# Designing a minibinder against an ISL3 family transposase

The target was an ISL3 family transposase from Bacteroidota, or possibly one domain of it.

Target sequence: MNIKNILFSTQDKFKVVGVENGFDQLRIYVQSKQKNSVCPNCCMPSRKVHSYYTRTFHDLPAFGKASLLFLRSRRFYCLTDECALGVFSERFSTYFSPYKRRTSRLEKKLLNMALNAGGKPAERLCKQLSISISDTILLRLIHNAAIPEQETLTAIGVDDWAYKNRDRYGSILVDLHTRKIIDLLPDREESTLRKWLKEMPGINIITRDRYGKYQKAATKGAPQTQQVTDSKTITVRDGSSEDKATLEVNNPSTRLKETKFRY

Starting binder sequence: QFEDKVSDTENSVKLEVKYDGKKFTLEYLKENRVILLKDKDGDVIAAKFKDEKIPKEDVVEVLKANFDSLLEQAEEEENQ

A model of the two together, with the target as the first chain:
Amino acid sequence: MNIKNILFSTQDKFKVVGVENGFDQLRIYVQSKQKNSVCPNCCMPSRKVHSYYTRTFHDLPAFGKASLLFLRSRRFYCLTDECALGVFSERFSTYFSPYKRRTSRLEKKLLNMALNAGGKPAERLCKQLSISISDTILLRLIHNAAIPEQETLTAIGVDDWAYKNRDRYGSILVDLHTRKIIDLLPDREESTLRKWLKEMPGINIITRDRYGKYQKAATKGAPQTQQVTDSKTITVRDGSSEDKATLEVNNPSTRLKETKFRY
Amino acid sequence: QFEDKVSDTENSVKLEVKYDGKKFTLEYLKENRVILLKDKDGDVIAAKFKDEKIPKEDVVEVLKANFDSLLEQAEEEENQ
């Protein structure tokens, strides 16, 4: 088996046509196996190539080195006479998103590292893995991955997130049903989380670590919600007057294996 | 044998090659610092990166000097 054949899934329509093992990076020339592309305006296929150009992507590191992919990309003539587009760039559904400088698989791993480690810590880990990226860009990946608030957001997890190692923490908010990021707060202050919770009246269940400011913010900001502080401990709290009773069991910082959520 | 005609554009330098009755094209992509070997249909069959930009006056000679290794690379990959 040629090692070049393991860079992409066998279902993928890409091939590696050159590899250079440079001093500080691997450079890999990639070509699509597909013969045609579909016009984005008229939806008709075309095999008539107008021109070629090269797109450059950072990919997952390998063998202790950064990986740089050079994708041979094509523009096609639209074959529909009445179509105003005339010429279009091909698009790919995997790895090589439009307007991106990183492969989809690299971005997914960067996002996971940033979520688990925090901004500056993830930047340092990336550097040790031969990935040059700033904590500012990692923060942007988190914000861009956040799903816009949905009408039925009912259960969230709250946990610490480090902007810097020992100096600066914020709060990361996760939808417990979808396991997706909702928001990233700038600090761990009670007033910040309380204000955020008051803007989200549909939330009935909040799971959190044992940080006292989160407990206080949840009590004041969402008095009708049930709060859970640890996956090993179930704590039922019911507010008065405007509150709803809820019961929840889980630790959002480990595995979001939700057995149930209650309001 | 290498053709005398060279295509030099803002972004690339191309050199046509006839070898063993077959047509090939060598192309240097200036910005990416990569040499491409293309078959008669324009499909890239091998690529080789350069660590430094090739001076304009040297590009044709560098393309010629890399043809045999690029062709060997293309033949090895075809057997896999």
């Amino acid at each position: 088996m040629n090692i070049k054949n393991i860079l992409f899934s066998t279902q993928d329509k890409f091939k590696v046509v050159g590899v250079e093992n440079g001093f500080d990076q691997l450079r890999i020339y990639v070509q699509s196996k597909q013969k045609n592309s579909v016009c984005p305006n008229c939806c008709m296929p075309s095999r008539k190539v107008h021109s070629y150009y090269t797109r450059t992507f950072h990919d997952l590191p390998a063998f202790g080195k950064a990986s740089l992919l050079f994708l041979r990309s094509r523009r096609f003539y639209c074959l529909t006479d009445e179509c105003a587009l005339g010429v279009f760039s091909e698009r790919f559904s995997t790895y090589f998103s439009p307007y991106k400088r990183r492969t989809s698989r690299l971005e997914k791993k960067l996002l996971n590292m940033a979520l688990n480690a925090g901004g500056k810590p993830a930047e340092r880990l990336c550097k040790q893995l031969s990935i040059s990226i700033s904590d500012t860009i990692l923060l942007r990946l988190i914000h861009n991955a956040a799903i816009p608030e949905q009408e039925t957001l009912t259960a969230i997890g709250v946990d610490d997130w480090a902007y810097k190692n020992r100096d600066r923490y914020g709060s990361i908010l996760v939808d417990l049903h979808t396991r997706k990021i909702i928001d990233l707060l700038p600090d761990r202050e009670e007033s910040t989380l309380r204000k955020w919770l008051k803007e989200m009246p549909g939330i009935n269940i909040i799971t959190r670590d044992r940080y006292g400011k989160y407990q206080k913010a949840a009590t004041k900001g969402a008095p009708q919600t049930q709060q859970v502080t640890d996956s090993k401990t179930i704590t039922v709290r019911d507010g008065s007057s405007e509150d709803k009773a809820t019961l929840e069991v889980n630790n959002p910082s480990t595995r979001l294996k939700e057995t149930k959520f209650r309001y | 044998q290498f053709e005398d005609k060279v295509s030099d554009t803002e972004n690339s330098v191309k050199l046509e090659v006839k070898y063993d009755g077959k047509k090939f094209t060598l192309e240097y992509l200036k910005e990416n610092r990569v040499i491409l070997l293309k078959d008669k249909d324009g499909d890239v069959i091998a690529a080789k990166f350069k660590d430094e930009k090739i001076p304009k006056e040297d590009v044709v000679e560098v393309l010629k000097a890399n043809f045999d290794s690029l062709l060997e690379q293309a033949e090895e990959e075809e057997n896999q």

All structures and binding effects described here were predicted from computer models, not measured.

## Around the target's Y29 and R72

The first design swapped binder F49->Y and ranked far worse than the starting sequence, which remained the reference. From its strand, F49 had packed against target E20, R27, I28, Y29 and F70, whereas the variant could not be placed reliably. This close-fitting site may have had neither room nor a hydrogen-bond partner for the added hydroxyl.

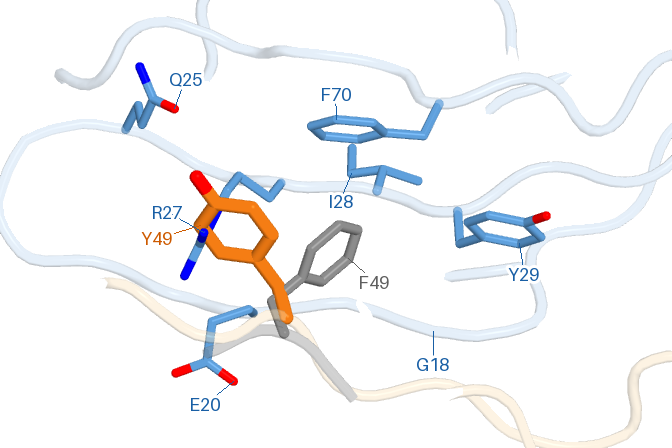
F49->Y overlaid on the earlier pose near target E20, R27, I28, Y29 and F70, with the old side chain gray, the new one orange and target residues blue. These views use one predicted model apiece and draw its polar contacts as dashes; the text goes by what most predictions agree on, which may be fewer bonds.

With K38->L, predicted binding improved, and this design became the reference. The binder's lysine had held a positive charge on a strand close to target R72. Leucine only grazed that arginine, so the gain probably came from relieving repulsion. Binder V44 also picked up packing against target Y29.

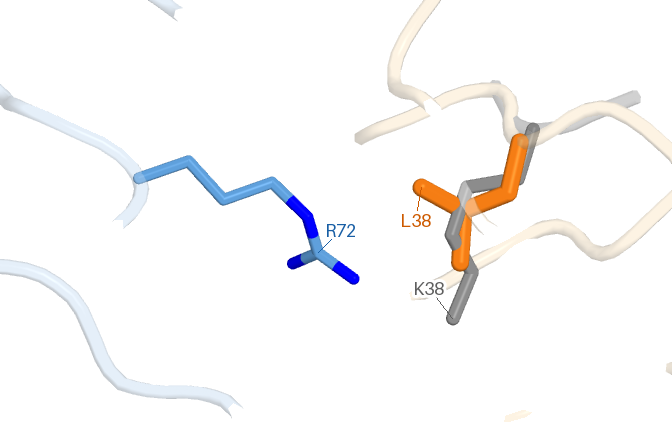
K38->L beside target R72.

The swap L36->M, on the same strand, ranked far worse. Binder L36 had rested against target Y29, but methionine left the complex without a dependable pose. A longer, unbranched side chain may have fitted poorly against the ring.

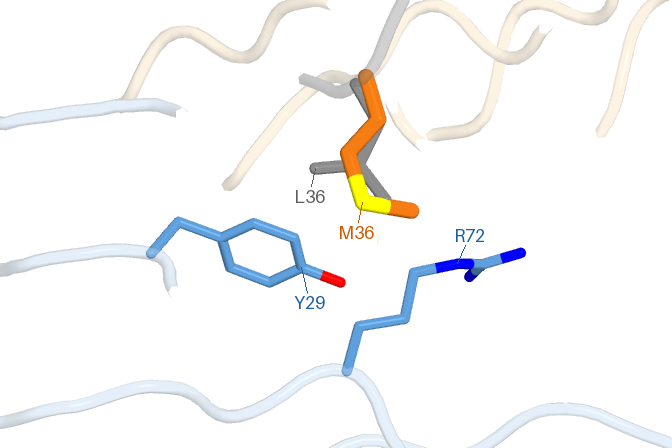
L36->M with target Y29 and R72.

In a binder loop, D43->T reduced predicted binding. Aspartate had brushed target Q31 and K35, while threonine kept only the slight contact with Q31. A weak attraction to the lysine may have been lost, though such marginal contacts explained little.

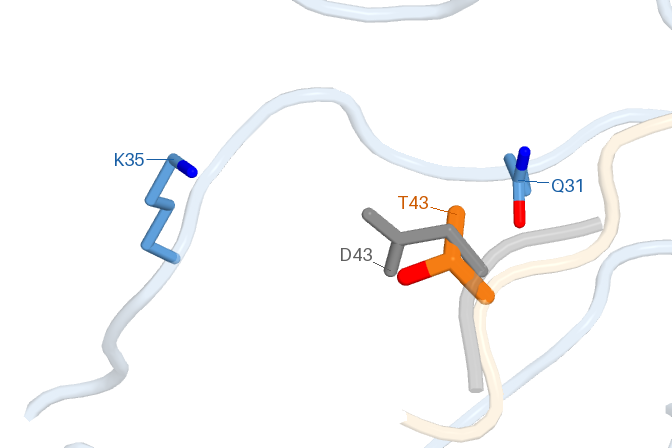
D43->T near target Q31 and K35.

Combining the strand swaps E27->Y and L36->I gave a design that ranked far worse. Binder E27 had lain just within reach of target R72, and L36 had packed on target Y29. The variant had no trustworthy pose, and this design alone could not show which swap was responsible.

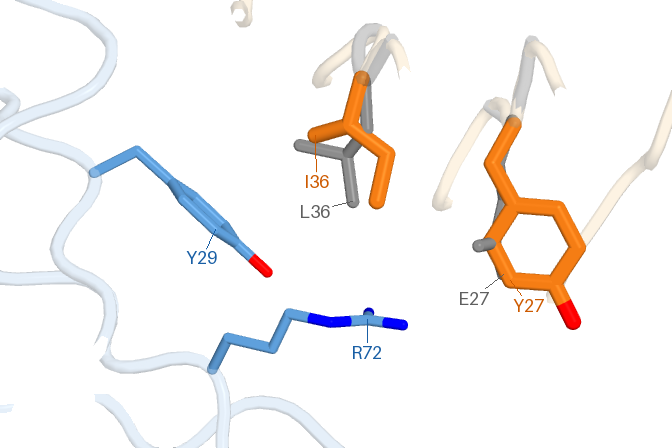
E27->Y and L36->I overlaid on the earlier pose, with target Y29 and R72.

## The strand pairing and nearby loops

Predicted binding was essentially unchanged by A47->P, so the reference kept its alanine. Binder A47 had formed a backbone hydrogen bond with target V17 and packed against V17 and Y29. Proline, which has no amide hydrogen, lost the bond but kept the packing and added target G18.

Elsewhere, binder N32 gained a hydrogen bond to target T56. Binder V34 lost its contact with Y29, F49 its contact with I28, and Q73 its bond to V17. The gains apparently offset the losses.

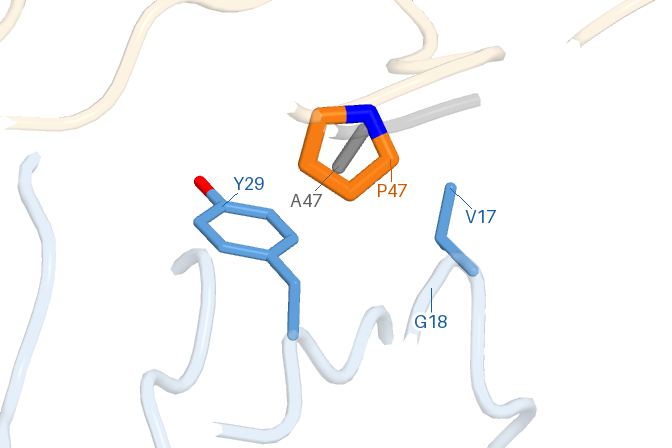
A47->P against target V17, G18 and Y29.

The paired loop swaps N32->D and D43->M also ranked about level with the reference and were set aside. Binder N32 had packed on target F70; aspartate kept that contact and both packed on and hydrogen-bonded to target T54. Methionine packed on target Q31, which D43 had only skimmed. These added contacts brought no net benefit.

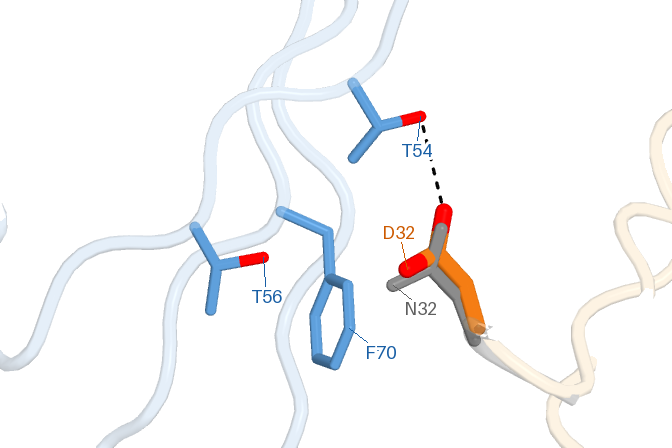
N32->D with target T54, T56 and F70.

Shortening a binder strand residue with L29->T made the design rank worse. Leucine had lightly touched target Y29 and T54, whereas threonine made no lasting contact. Binder E27 gained a salt bridge to target R72, but the backbone hydrogen bonds from binder G42 to R72 and binder K50 to target R27 disappeared. Leucine may have helped position the neighboring parts of the interface.

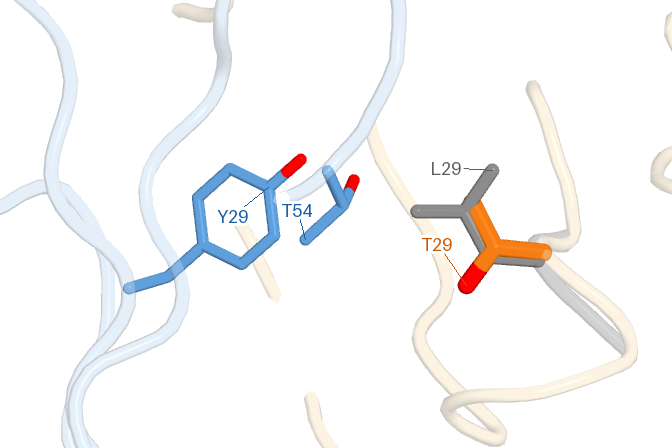
L29->T near target Y29 and T54.

## Along the binder's sheet

A design carrying F49->I and K50->Q showed greatly reduced predicted binding and no reliable pose. In the reference, binder F49 had occupied the site between target E20, R27, I28, Y29 and F70, while the backbone of K50, in the following loop, bonded to R27. Isoleucine plausibly could not replace the broad ring, although the swaps were not separated here.

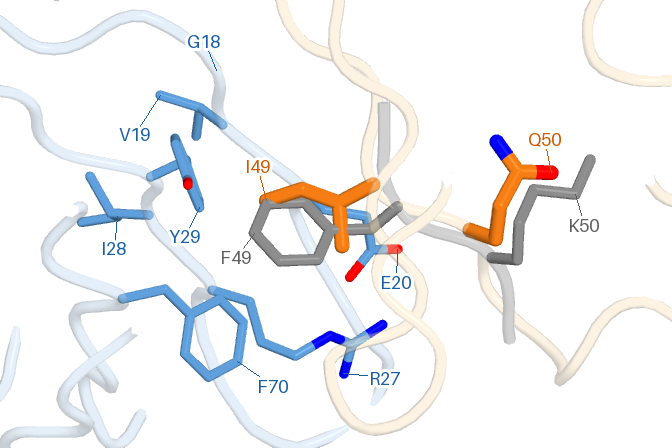
F49->I and K50->Q with target E20, R27, I28, Y29 and F70.

Together, L36->I and L38->V made little difference to the ranking and were not retained. Isoleucine still packed on target Y29, valine grazed target R72 as leucine had, and binder N32 gained a backbone hydrogen bond to target R27. Since isoleucine was tolerated here, E27->Y became the likelier cause of the earlier drop.

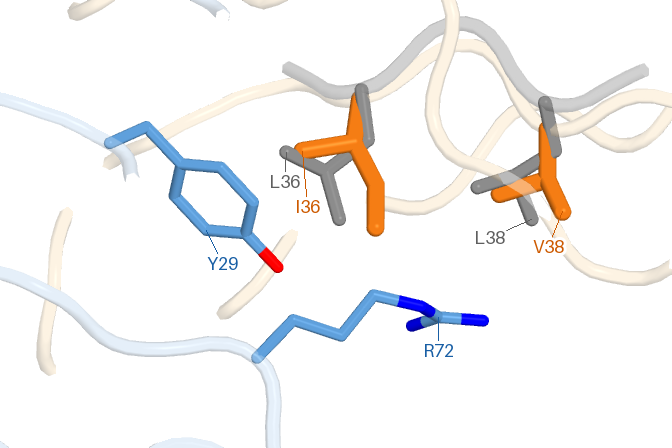
L36->I and L38->V beside target Y29 and R72.

The design with I45->L and K50->Q ranked better and took over as the reference. Neither residue at binder strand position 45 contacted the target consistently, and Q50 preserved the backbone bond to target R27. Binder D41 gained a backbone bond to target Y52, while V44 lost its packing on target Y29.

Removing a positive charge near R27 may have helped, but neither swap could be credited alone. The result also pointed to F49->I as the damaging member of the earlier pair.

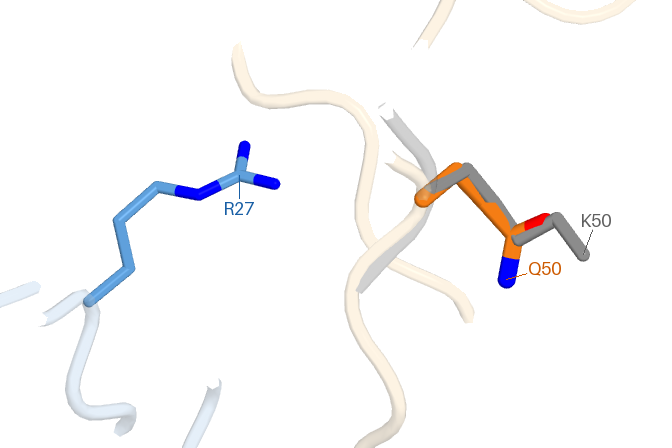
K50->Q next to target R27.

## The helix and the margins of the sheet

Predicted binding improved with G42->N and E77->L, and both swaps passed into the new reference. In the binder loop, N42 kept glycine's backbone bond to target R72 and added packing on target Y52. On the helix, E77 had formed a salt bridge with target K4; leucine instead packed on target V17, a suitably nonpolar partner. Binder V44 regained its contact with target Y29 as binder L29 lost its own. Either swap, or both, could have supplied the gain.

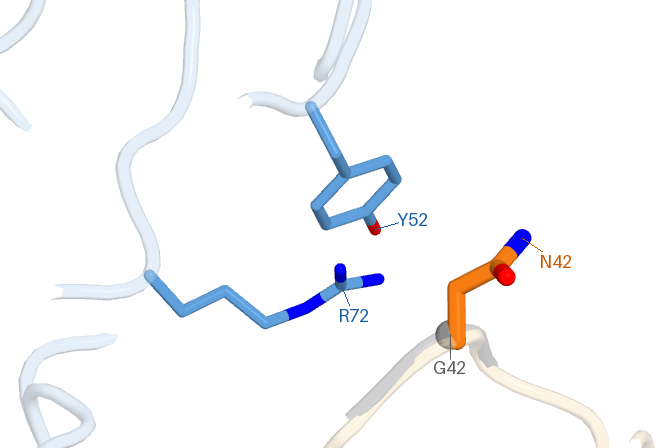
G42->N with target Y52 and R72.

Swapping L29->Y together with D43->S ranked far worse. Binder L29 had made only glancing contact with target Y29 and T54, and the new tyrosine hydrogen-bonded to target R72. Serine, like aspartate, just reached target Q31. The contacts did not explain the drop, though a bulky ring or the loss of the loop's charge could have contributed.

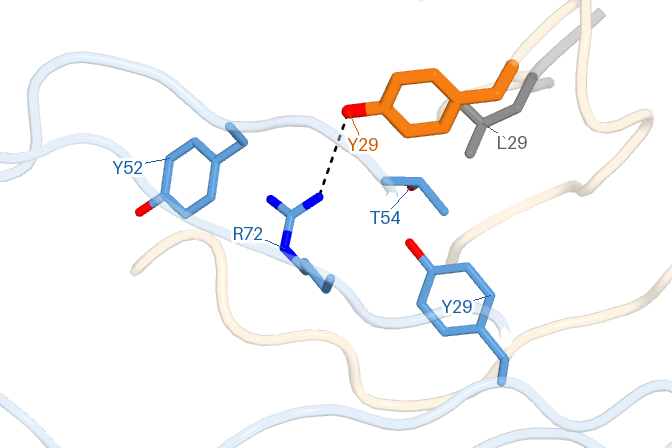
L29->Y among target Y29, Y52, T54 and R72.

For R33->T with Q73->S, predicted binding was reduced. On the binder strand, threonine replaced a like-charge encounter with target R27 by a hydrogen bond. On the helix, however, serine lost the bond that Q73 had made to the backbone of target V17. Losing glutamine's reach may have outweighed any electrostatic relief.

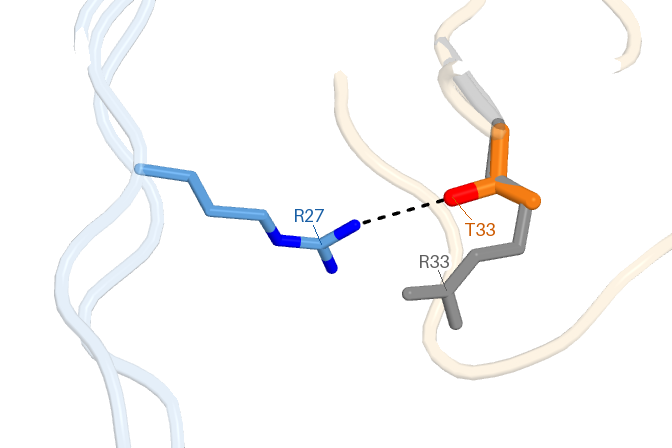
R33->T beside target R27.

The strand swaps L36->V and L45->H produced a design that ranked worse. Valine still packed on target Y29, and histidine, like leucine, made scant contact with target V17. The contacts offered no clear explanation; a smaller side chain at binder position 36 or a more polar one at 45 might have been responsible.

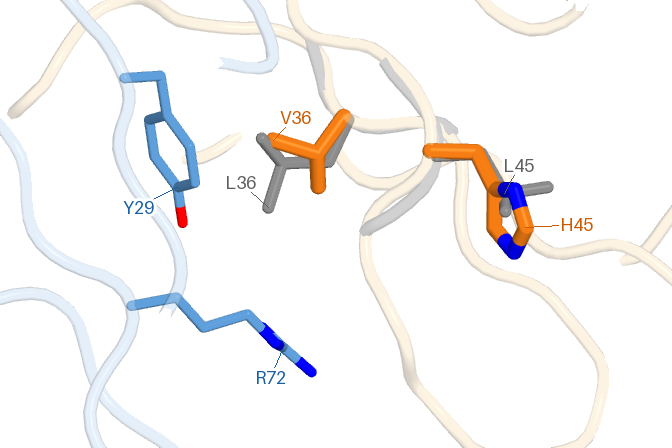
L36->V and L45->H, with target Y29 and R72.

With F49->L and Q50->E, the design ranked far worse. Binder F49 had packed on target E20, R27, I28, Y29 and F70, and Q50 had bonded to R27 through its backbone, but no convincing pose emerged for the variant. The earlier swaps at position 49 suggested that losing phenylalanine was the main cause, although glutamate's effect was not isolated.

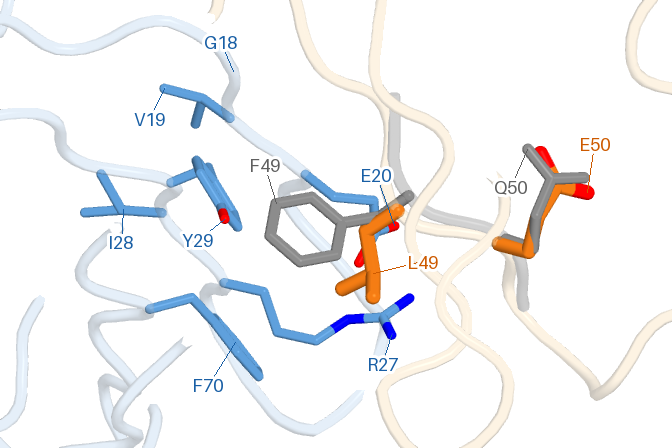
F49->L and Q50->E overlaid on the earlier pose, with target E20, R27, I28, Y29 and F70.

## What the target favored

The best design carried K38->L, G42->N, I45->L, K50->Q and E77->L. It ranked far better than the starting binder, and its interface was predicted with confidence.

Final binder sequence: QFEDKVSDTENSVKLEVKYDGKKFTLEYLKENRVILLLDKDNDVLAAKFQDEKIPKEDVVEVLKANFDSLLEQAEELENQ

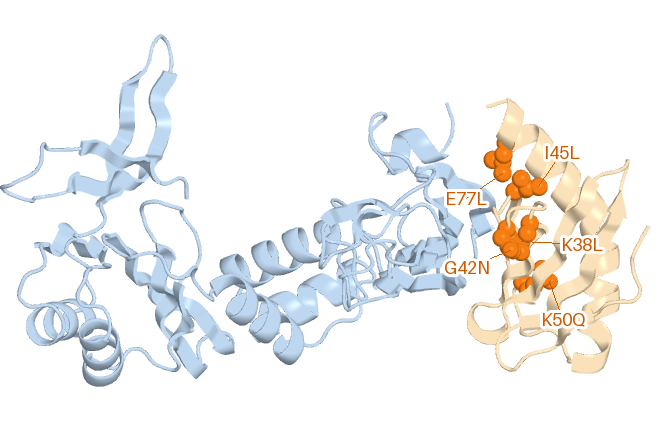
The final complex, with the target pale blue, the binder pale orange and side chains that differ from the start as orange spheres.

The predictions favored nonpolar packing across the target's strands, centered on Y29 and V17. Phenylalanine at binder position 49 appeared central, since every design replacing it ranked far worse. Binder V34, L36, V44 and A47 covered target Y29, with leucine, or possibly isoleucine, preferred at 36.

Around this core, the favored design made backbone hydrogen bonds from binder D41, N42, V44, A47 and Q50 to target Y52, R72, Q31, V17 and R27, respectively. Its helix met V17 through a long polar side chain at 73 and a nonpolar one at 77. An uncharged residue was preferred at binder position 38, near target R72, and perhaps at 50, near R27.

The predictions argued against methionine at binder position 36, threonine at 29 or 43 and, less certainly, tyrosine at 27 or 29. They also gave no reason to trade an established contact for a new hydrogen bond, since several designs gained one without ranking better.